The target is a resolvase/invertase-type recombinase catalytic domain-containing protein.

Target sequence: MSEFNRLQTRPTPGPPAPMDAVYARTAADDAAGTACRDQVREVLGLVEDAGKAAVYADARRSGLDADRPALRCLLADLRRGRIRRVVVRDVARLARSETVLEIILREVRAAGVELLTVEGAERHA

Starting minibinder sequence: SERARKRREYQAAIHRAVKAYLRTKDARRTMRELRRLAEEIAEELGDEELVGNVLLIMDLIEFIEEEEERQ

Predicted structure:
């Protein structure tokens, strides 16, 4: 039965998203961005194909800092259908505020994009 | 304390404004309300962290609206 199901032309729903996205952010005290780079390496360990992952990093940006250009690029790419999954160390990387986090997660969900965390934290902040 | 209670009330008001925005997409009304809240929080509490949070929300909403216009 399963062999025939796999051979039939009935595709699984949902087209593949083009890329996994890794998002990293470290606070203002991350001199030279070293901790941010280490965070990226850690998160890439969850990505199925690290060589094809898109990396978005906001080094030395507080979770309360409005100037977060990599986050903006990620959200734009989400809206353009270029991302299938967002992977972060924990949801606090996206935002320290529950209200800000709700906005971001709404955008992720609306794009049909999955969110994964390294530390097992859900979207709770 | 009175201060802690007022802080919780402002946090709830910020949350309500954002939820209304997500439901109605009325950016002008939401930005007006958030600006008012930031001013009141600064004046009554002097809570720089909470004010910063409101400003971040306003900036994120503005970014979202700009992206909607580009699509």
């Amino acid at each position: 039965m399963s062999e025939f199901n796999r051979l039939q032309t009935r595709p699984t729903p949902g087209p593949p998203a083009p890329m996994d996205a890794v998002y990293a952010r470290t606070a203002a005290d991350d001199a030279a961005g070293t901790a941010c780079r280490d965070q990226v390496r850690e998160v890439l360990g969850l990505v199925e194909d690290a060589g094809k992952a898109a990396v978005y990093a906001d080094a030395r940006r507080s979770g309360l800092d409005a100037d977060r250009p990599a986050l903006r690029c990620l959200l734009a790419d989400l809206r353009r259908g270029r991302i299938r999954r967002v992977v972060v160390r924990d949801v606090a990387r996206l935002a320290r505020s529950e209200t800000v986090l709700e906005i971001i997660l709404r955008e992720v969900r609306a794009a049909g994009v999955e969110l994964l965390t390294v530390e097992g934290a859900e979207r709770h902040a | 304390s009175e201060r802690a209670r007022k802080r919780r009330e402002y946090q709830a008001a910020i949350h309500r404004a954002v939820k209304a925005y997500l439901r109605t997409k009325d950016a002008r009304r939401t930005m007006r309300e958030l600006r008012r809240l930031a001013e009141e929080i600064a004046e009554e509490l002097g809570d720089e962290e909470l004010v910063g949070n409101v400003l971040l929300i306003m900036d994120l909403i503005e970014f979202i609206e700009e992206e909607e216009e580009r699509q």

Every structure and binding outcome described here is a computational prediction rather than a measurement.

The starting binder has no reliably predicted position on the target, so its contacts are unknown. What does E49R, in its third helix, do?

Result: The charge reversal is expected to make little difference. The binder's position stays uncertain, and the starting sequence remains the working design.

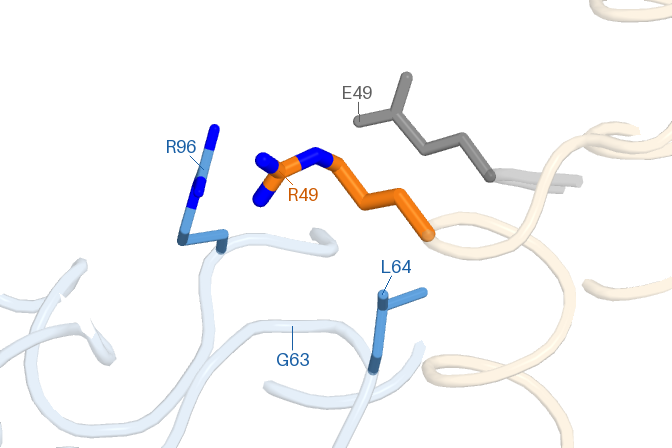
E49R near target G63, L64 and R96, with the old side chain gray, the new one orange and target residues blue. Dashes in these pictures mark polar contacts in a single prediction; the text counts only contacts that most of the models share.

Binder V18, in helix 1, likewise has no assigned partners. How does V18S fare?

Result: Trading valine for a small polar residue is predicted to leave the complex about as it was. No clear binding arrangement emerges, and the swap is not kept.

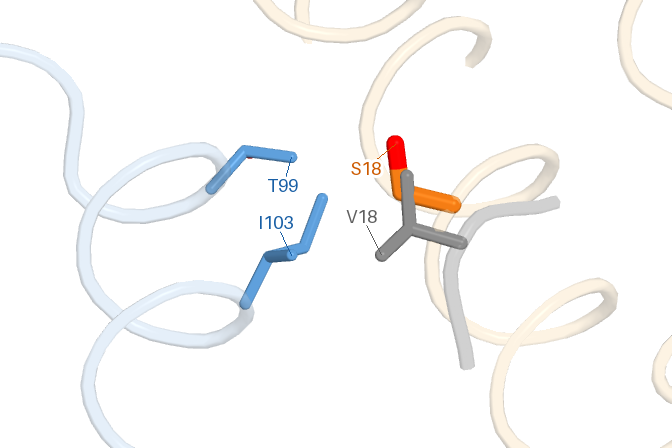
V18S beside target T99 and I103.

What happens when H15R in helix 1 is paired with I64Y in helix 3, two more binder positions without defined contacts?

Result: The pair is expected to hurt and is dropped. This variant cannot be placed reliably either, so contacts offer no explanation.

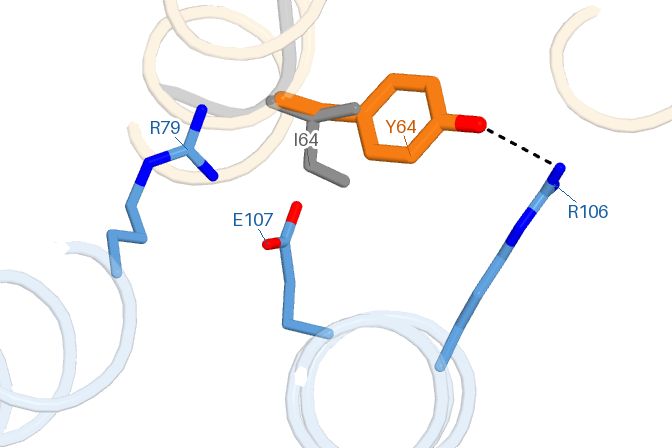
I64Y near target R79, R106 and E107, with the binders superimposed.

L56D and F63N make two hydrophobic residues of binder helix 3 polar. With their partners still unknown, what would you predict?

Result: Together they are predicted to destabilize the complex, and the working design stands. Docking remains uncertain, though the swaps may remove nonpolar surface useful for binding or folding.

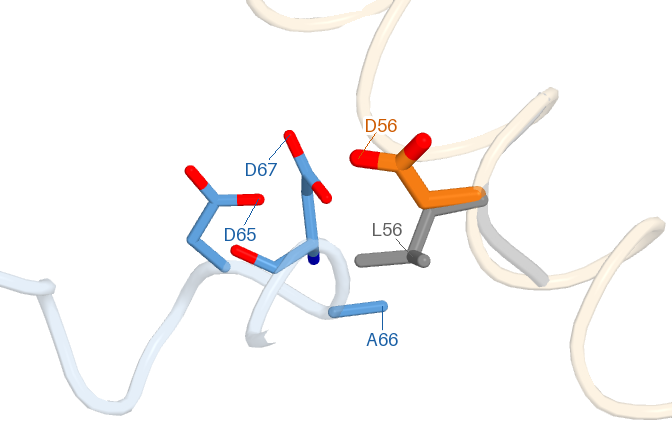
L56D near target D65, A66 and D67, with the binders superimposed.

How does the starting binder, its contacts still undefined, respond to H15R with F63M?

Result: This variant is expected to help and becomes the working design. It has a defined position: binder M63 rests against target L75 and R79, while R15 grazes target T99. Flexible methionine plausibly suits leucine and the hydrocarbon stem of arginine, but neither swap can be credited alone.

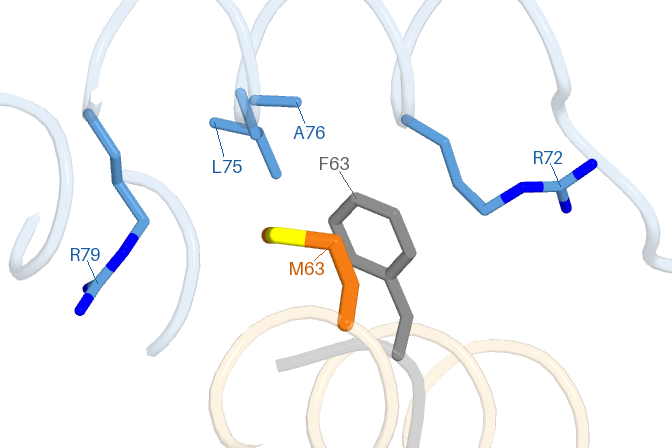
F63M among target R72, L75, A76 and R79.

In helix 3, binder L60 lies against target I103, and binder R70 sits near the similarly charged target R80. What follows from L60F with R70H?

Result: The prediction is a less stable complex, so neither is kept. The binder loses its defined position. Histidine should ease the repulsion, which suggests that phenylalanine crowds the interface, although the effects are not separated.

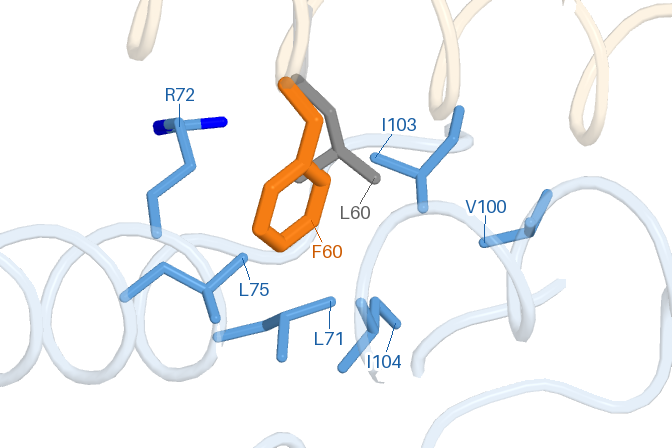
L60F near target L75, V100, I103 and I104, with the binders superimposed.

Binder V18 and I57, on helices 1 and 3, both touch target T99 and I103, and I57 also reaches V100. What do V18L and I57S do?

Result: They are expected to hurt and are discarded. Placement becomes unreliable, perhaps because serine cannot cover this largely nonpolar patch, or because leucine fits it differently from valine.

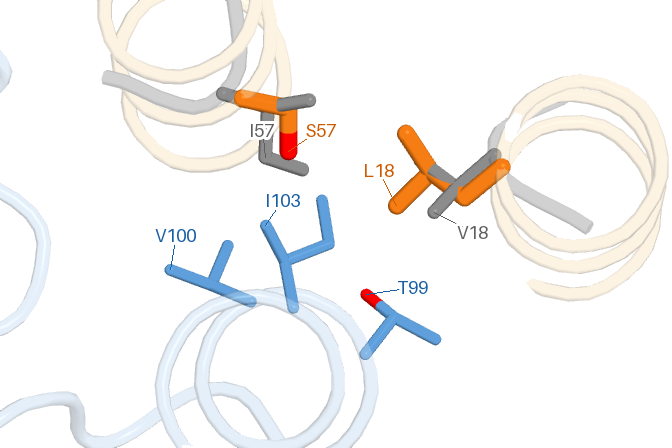
V18L and I57S with target T99, V100 and I103.

Binder E48, in helix 3, makes no consistent contact with the target. Does E48L matter?

Result: Leucine here is predicted to destabilize the complex, and E48 stays. The variant has no dependable docking arrangement, a change that direct contacts do not explain.

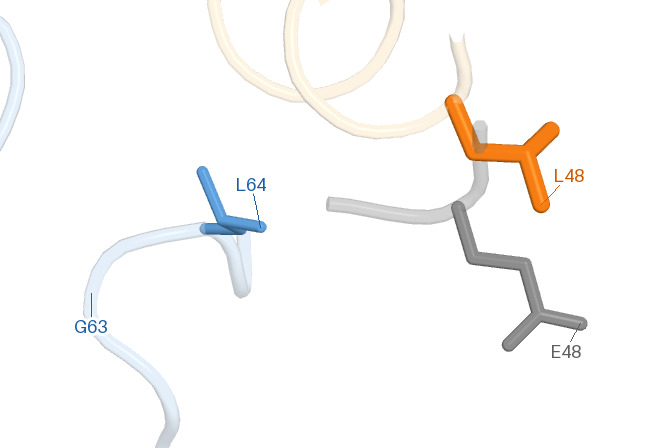
E48L near target G63 and L64.

Along helix 3, binder L56 touches target A66 and V100, while binder D59 lies against target R72 and forms a salt bridge with it. How do L56W and D59Y fare?

Result: The two aromatics are expected to hurt, and the working design is unchanged. The binder no longer settles in a clear position, possibly because one or both rings are too bulky.

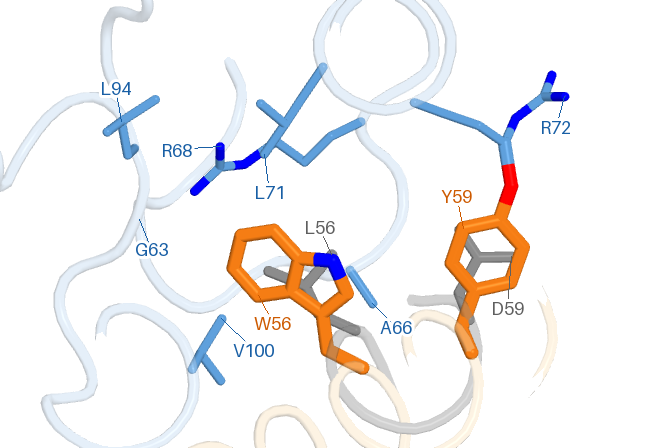
L56W and D59Y among target A66, R68, R72 and V100.

What does E48M do at the binder glutamate that lacks a steady target partner?

Result: Methionine is predicted to destabilize the complex and is not adopted. Placement is again uncertain. Both leucine and methionine remove a negative charge, which may matter to the binder's own structure or its attraction to an arginine-rich site.

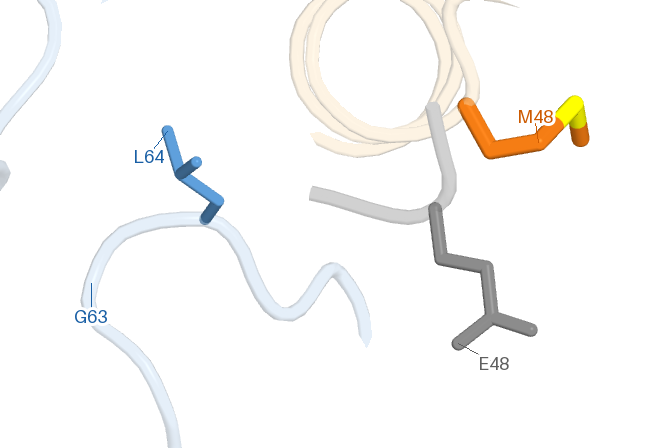
E48M near target G63 and L64.

E48K reverses that charge, while I64V shortens a helix 3 residue that leans on target E107. What is their combined effect?

Result: Expected to hurt, the pair is set aside. No reliable interface remains. This fits a preference for glutamate at binder position 48, but reduced packing at 64 could also be responsible.

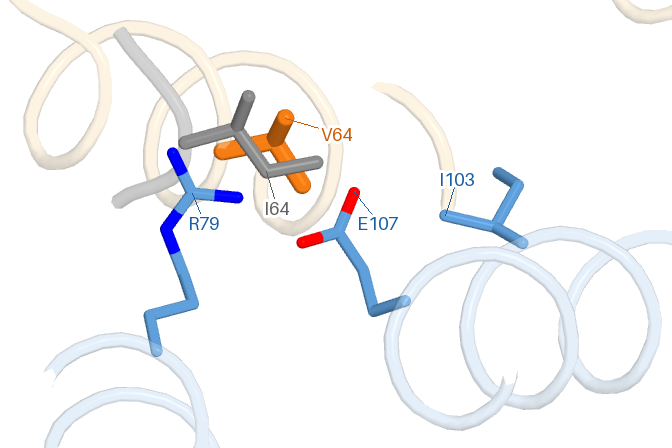
I64V with target R79, I103 and E107.

Binder L22, in helix 1, contacts target E102 and R106. Binder E67, in helix 3, touches target R79 and forms a salt bridge with R80. What about L22P with E67K?

Result: The swaps are predicted to destabilize the complex and are dropped. The binder's position becomes unclear. Proline may disrupt the helix, and lysine would put a positive charge beside two target arginines.

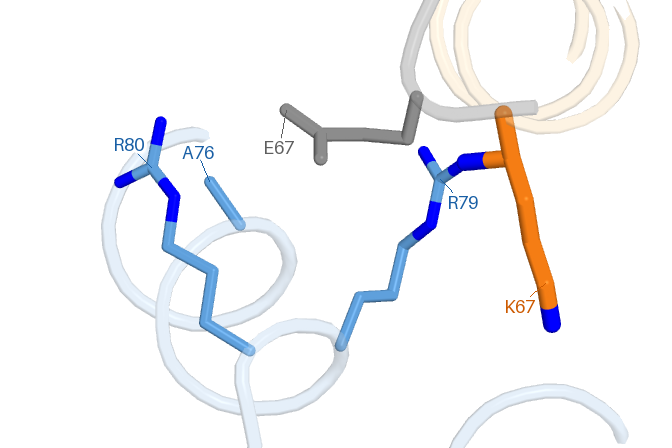
E67K beside target A76, R79 and R80.

Binder D59 pairs with target R72, and binder M63 touches target L75 and R79. What happens with D59M and M63F, which restores the original phenylalanine?

Result: This variant is expected to help greatly and becomes the working design. M59 lies against target R72 without the salt bridge, F63 covers target L75, A76 and R79, and binder L60 gains contact with target I104. Broader nonpolar packing may outweigh the lost charge pair. The starting binder also has F63, so that ring alone is evidently insufficient.

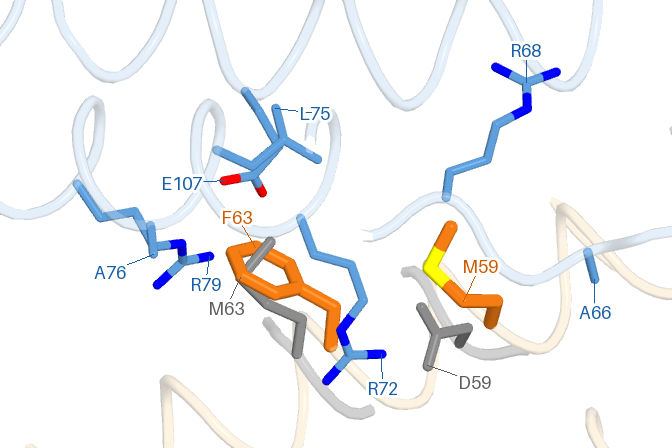
D59M and M63F with target R72, L75, A76 and R79.

Binder L55, in helix 3, only brushes target A66. What does L55F do?

Result: Phenylalanine is predicted to stabilize the complex and joins the working design. It too makes only glancing contact with A66, so the contacts leave the gain unexplained.

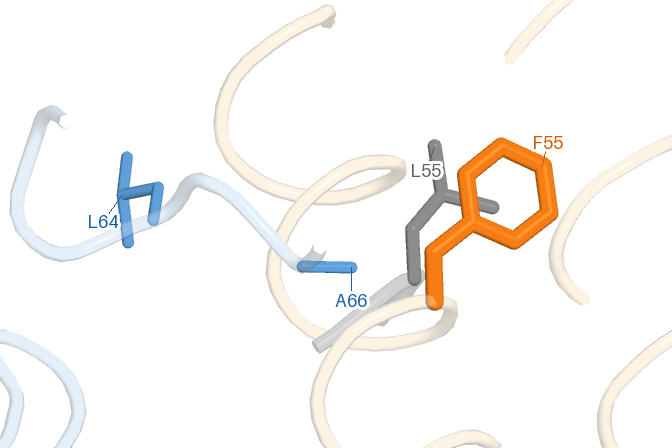
L55F near target L64 and A66.

Binder N53, in helix 3, sits against target S97, and the binder's terminal Q71 skims target R79. How do N53A and Q71D fare?

Result: They are expected to hurt badly, and neither is kept. The variant cannot be docked reliably. Alanine may be too short to preserve the contact with the target's S97 loop, though a role for the added negative charge cannot be excluded.

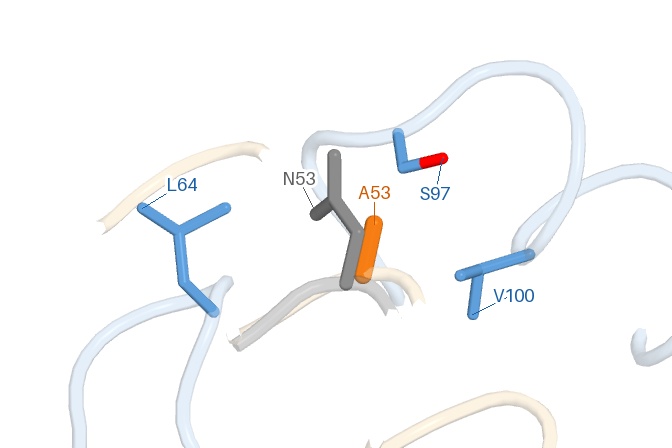
N53A with target L64, S97 and V100.

Binder L22 rests on target R106, and binder E66, in helix 3, forms a salt bridge with target R72. What follows from L22K with E66A?

Result: A large destabilization is predicted, so the working design stands. K22 still touches R106 but brings like charges together, and A66 on the binder has no lasting target contact. Added repulsion and lost attraction may both contribute.

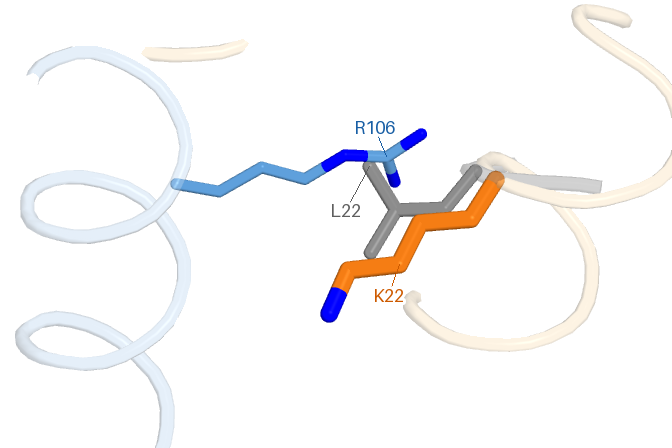
L22K beside target R106.

Binder L56 now contacts target V100, and binder R70 remains near target R80. What would you expect of L56Y with R70D?

Result: The pair is predicted to destabilize the complex strongly and is discarded. Y56 touches target A66, R68, L71, A95 and V100, with hydrogen bonds to R68 and the L94 backbone, while D70 has no steady partner. Elsewhere, binder E68 loses its salt bridge with target R79, and binder K25 comes near the like charge of target R106. Accommodating tyrosine may shift the binder at the expense of other contacts.

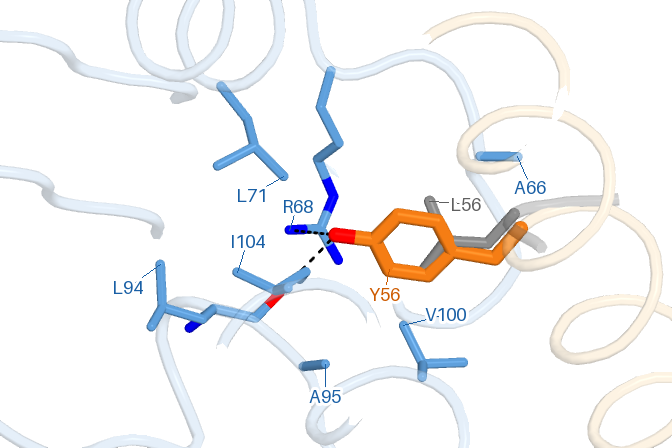
L56Y among target A66, R68, L71, L94, A95 and V100.

In the working design, binder M59 now only lightly touches target A66 and R72. What does M59W do?

Result: Tryptophan is expected to hurt severely, and M59 stays. The ring contacts target A66, R68, L71 and R72 and donates a hydrogen bond to the A66 backbone. These added contacts do not explain the loss, but the bulk may strain the fit against the target's loop.

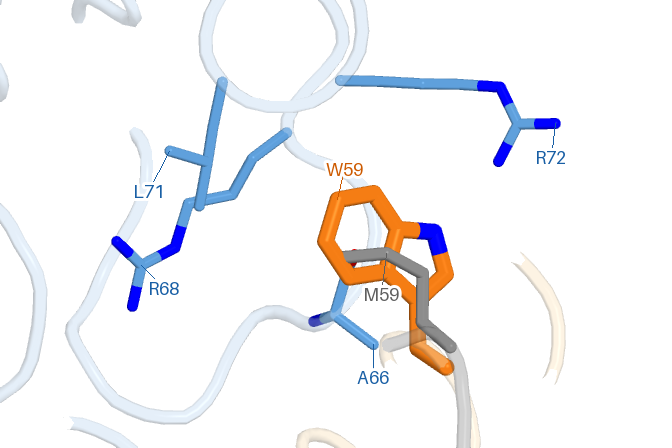
M59W among target A66, R68, L71 and R72.

Binder L22 lies against target R106. How does L22F fare?

Result: The swap is predicted to stabilize the complex and is carried forward. F22 keeps the R106 contact and also reaches target I103. Binder L56 gains contact with target R68, while binder E49 loses contact with target L64. The ring probably spans the isoleucine and arginine without lysine's repulsion or proline's backbone strain.

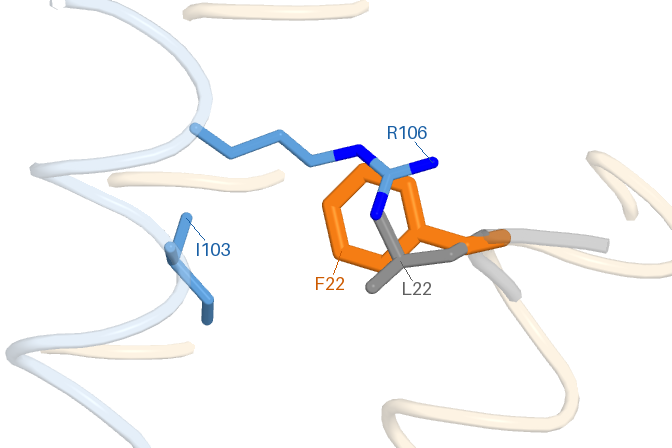
L22F with target I103 and R106.

This last variant is the best overall. It carries H15R, L22F, L55F and D59M, has a confidently modelled interface, and is predicted to form a far more stable complex than the starting binder.

Final sequence: SERARKRREYQAAIRRAVKAYFRTKDARRTMRELRRLAEEIAEELGDEELVGNVFLIMMLIEFIEEEEERQ

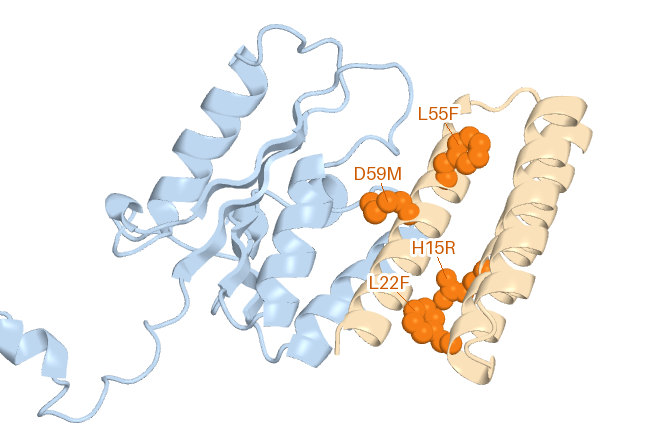
The whole final complex, with the target pale blue, the binder pale orange and side chains that differ from the start as orange spheres.

For this target, the predictions favor a hydrophobic binder face bordered by acidic residues. Binder V18, F22, L56, I57 and L60 cover the target helix bearing T99, V100, I103, I104 and R106, while F63 lies across target R72, L75, A76 and R79. Polar N53 meets target S97, and binder E66, E67 and E68 form salt bridges with target R72, R80 and R79, respectively. Methionine is favored at binder position 59 in combination with F63, and F55 and E48 are preferred for reasons the contacts do not reveal.

The predictions disfavor tryptophan at binder position 59. With less certainty, because the swaps come in pairs, they also disfavor large aromatics at 56 and 60, smaller residues at 53, 57 and 64, proline at 22, loss of E66, and lysine at 22 or 67 facing the target's arginines. A side chain that makes more contacts does not necessarily improve predicted binding.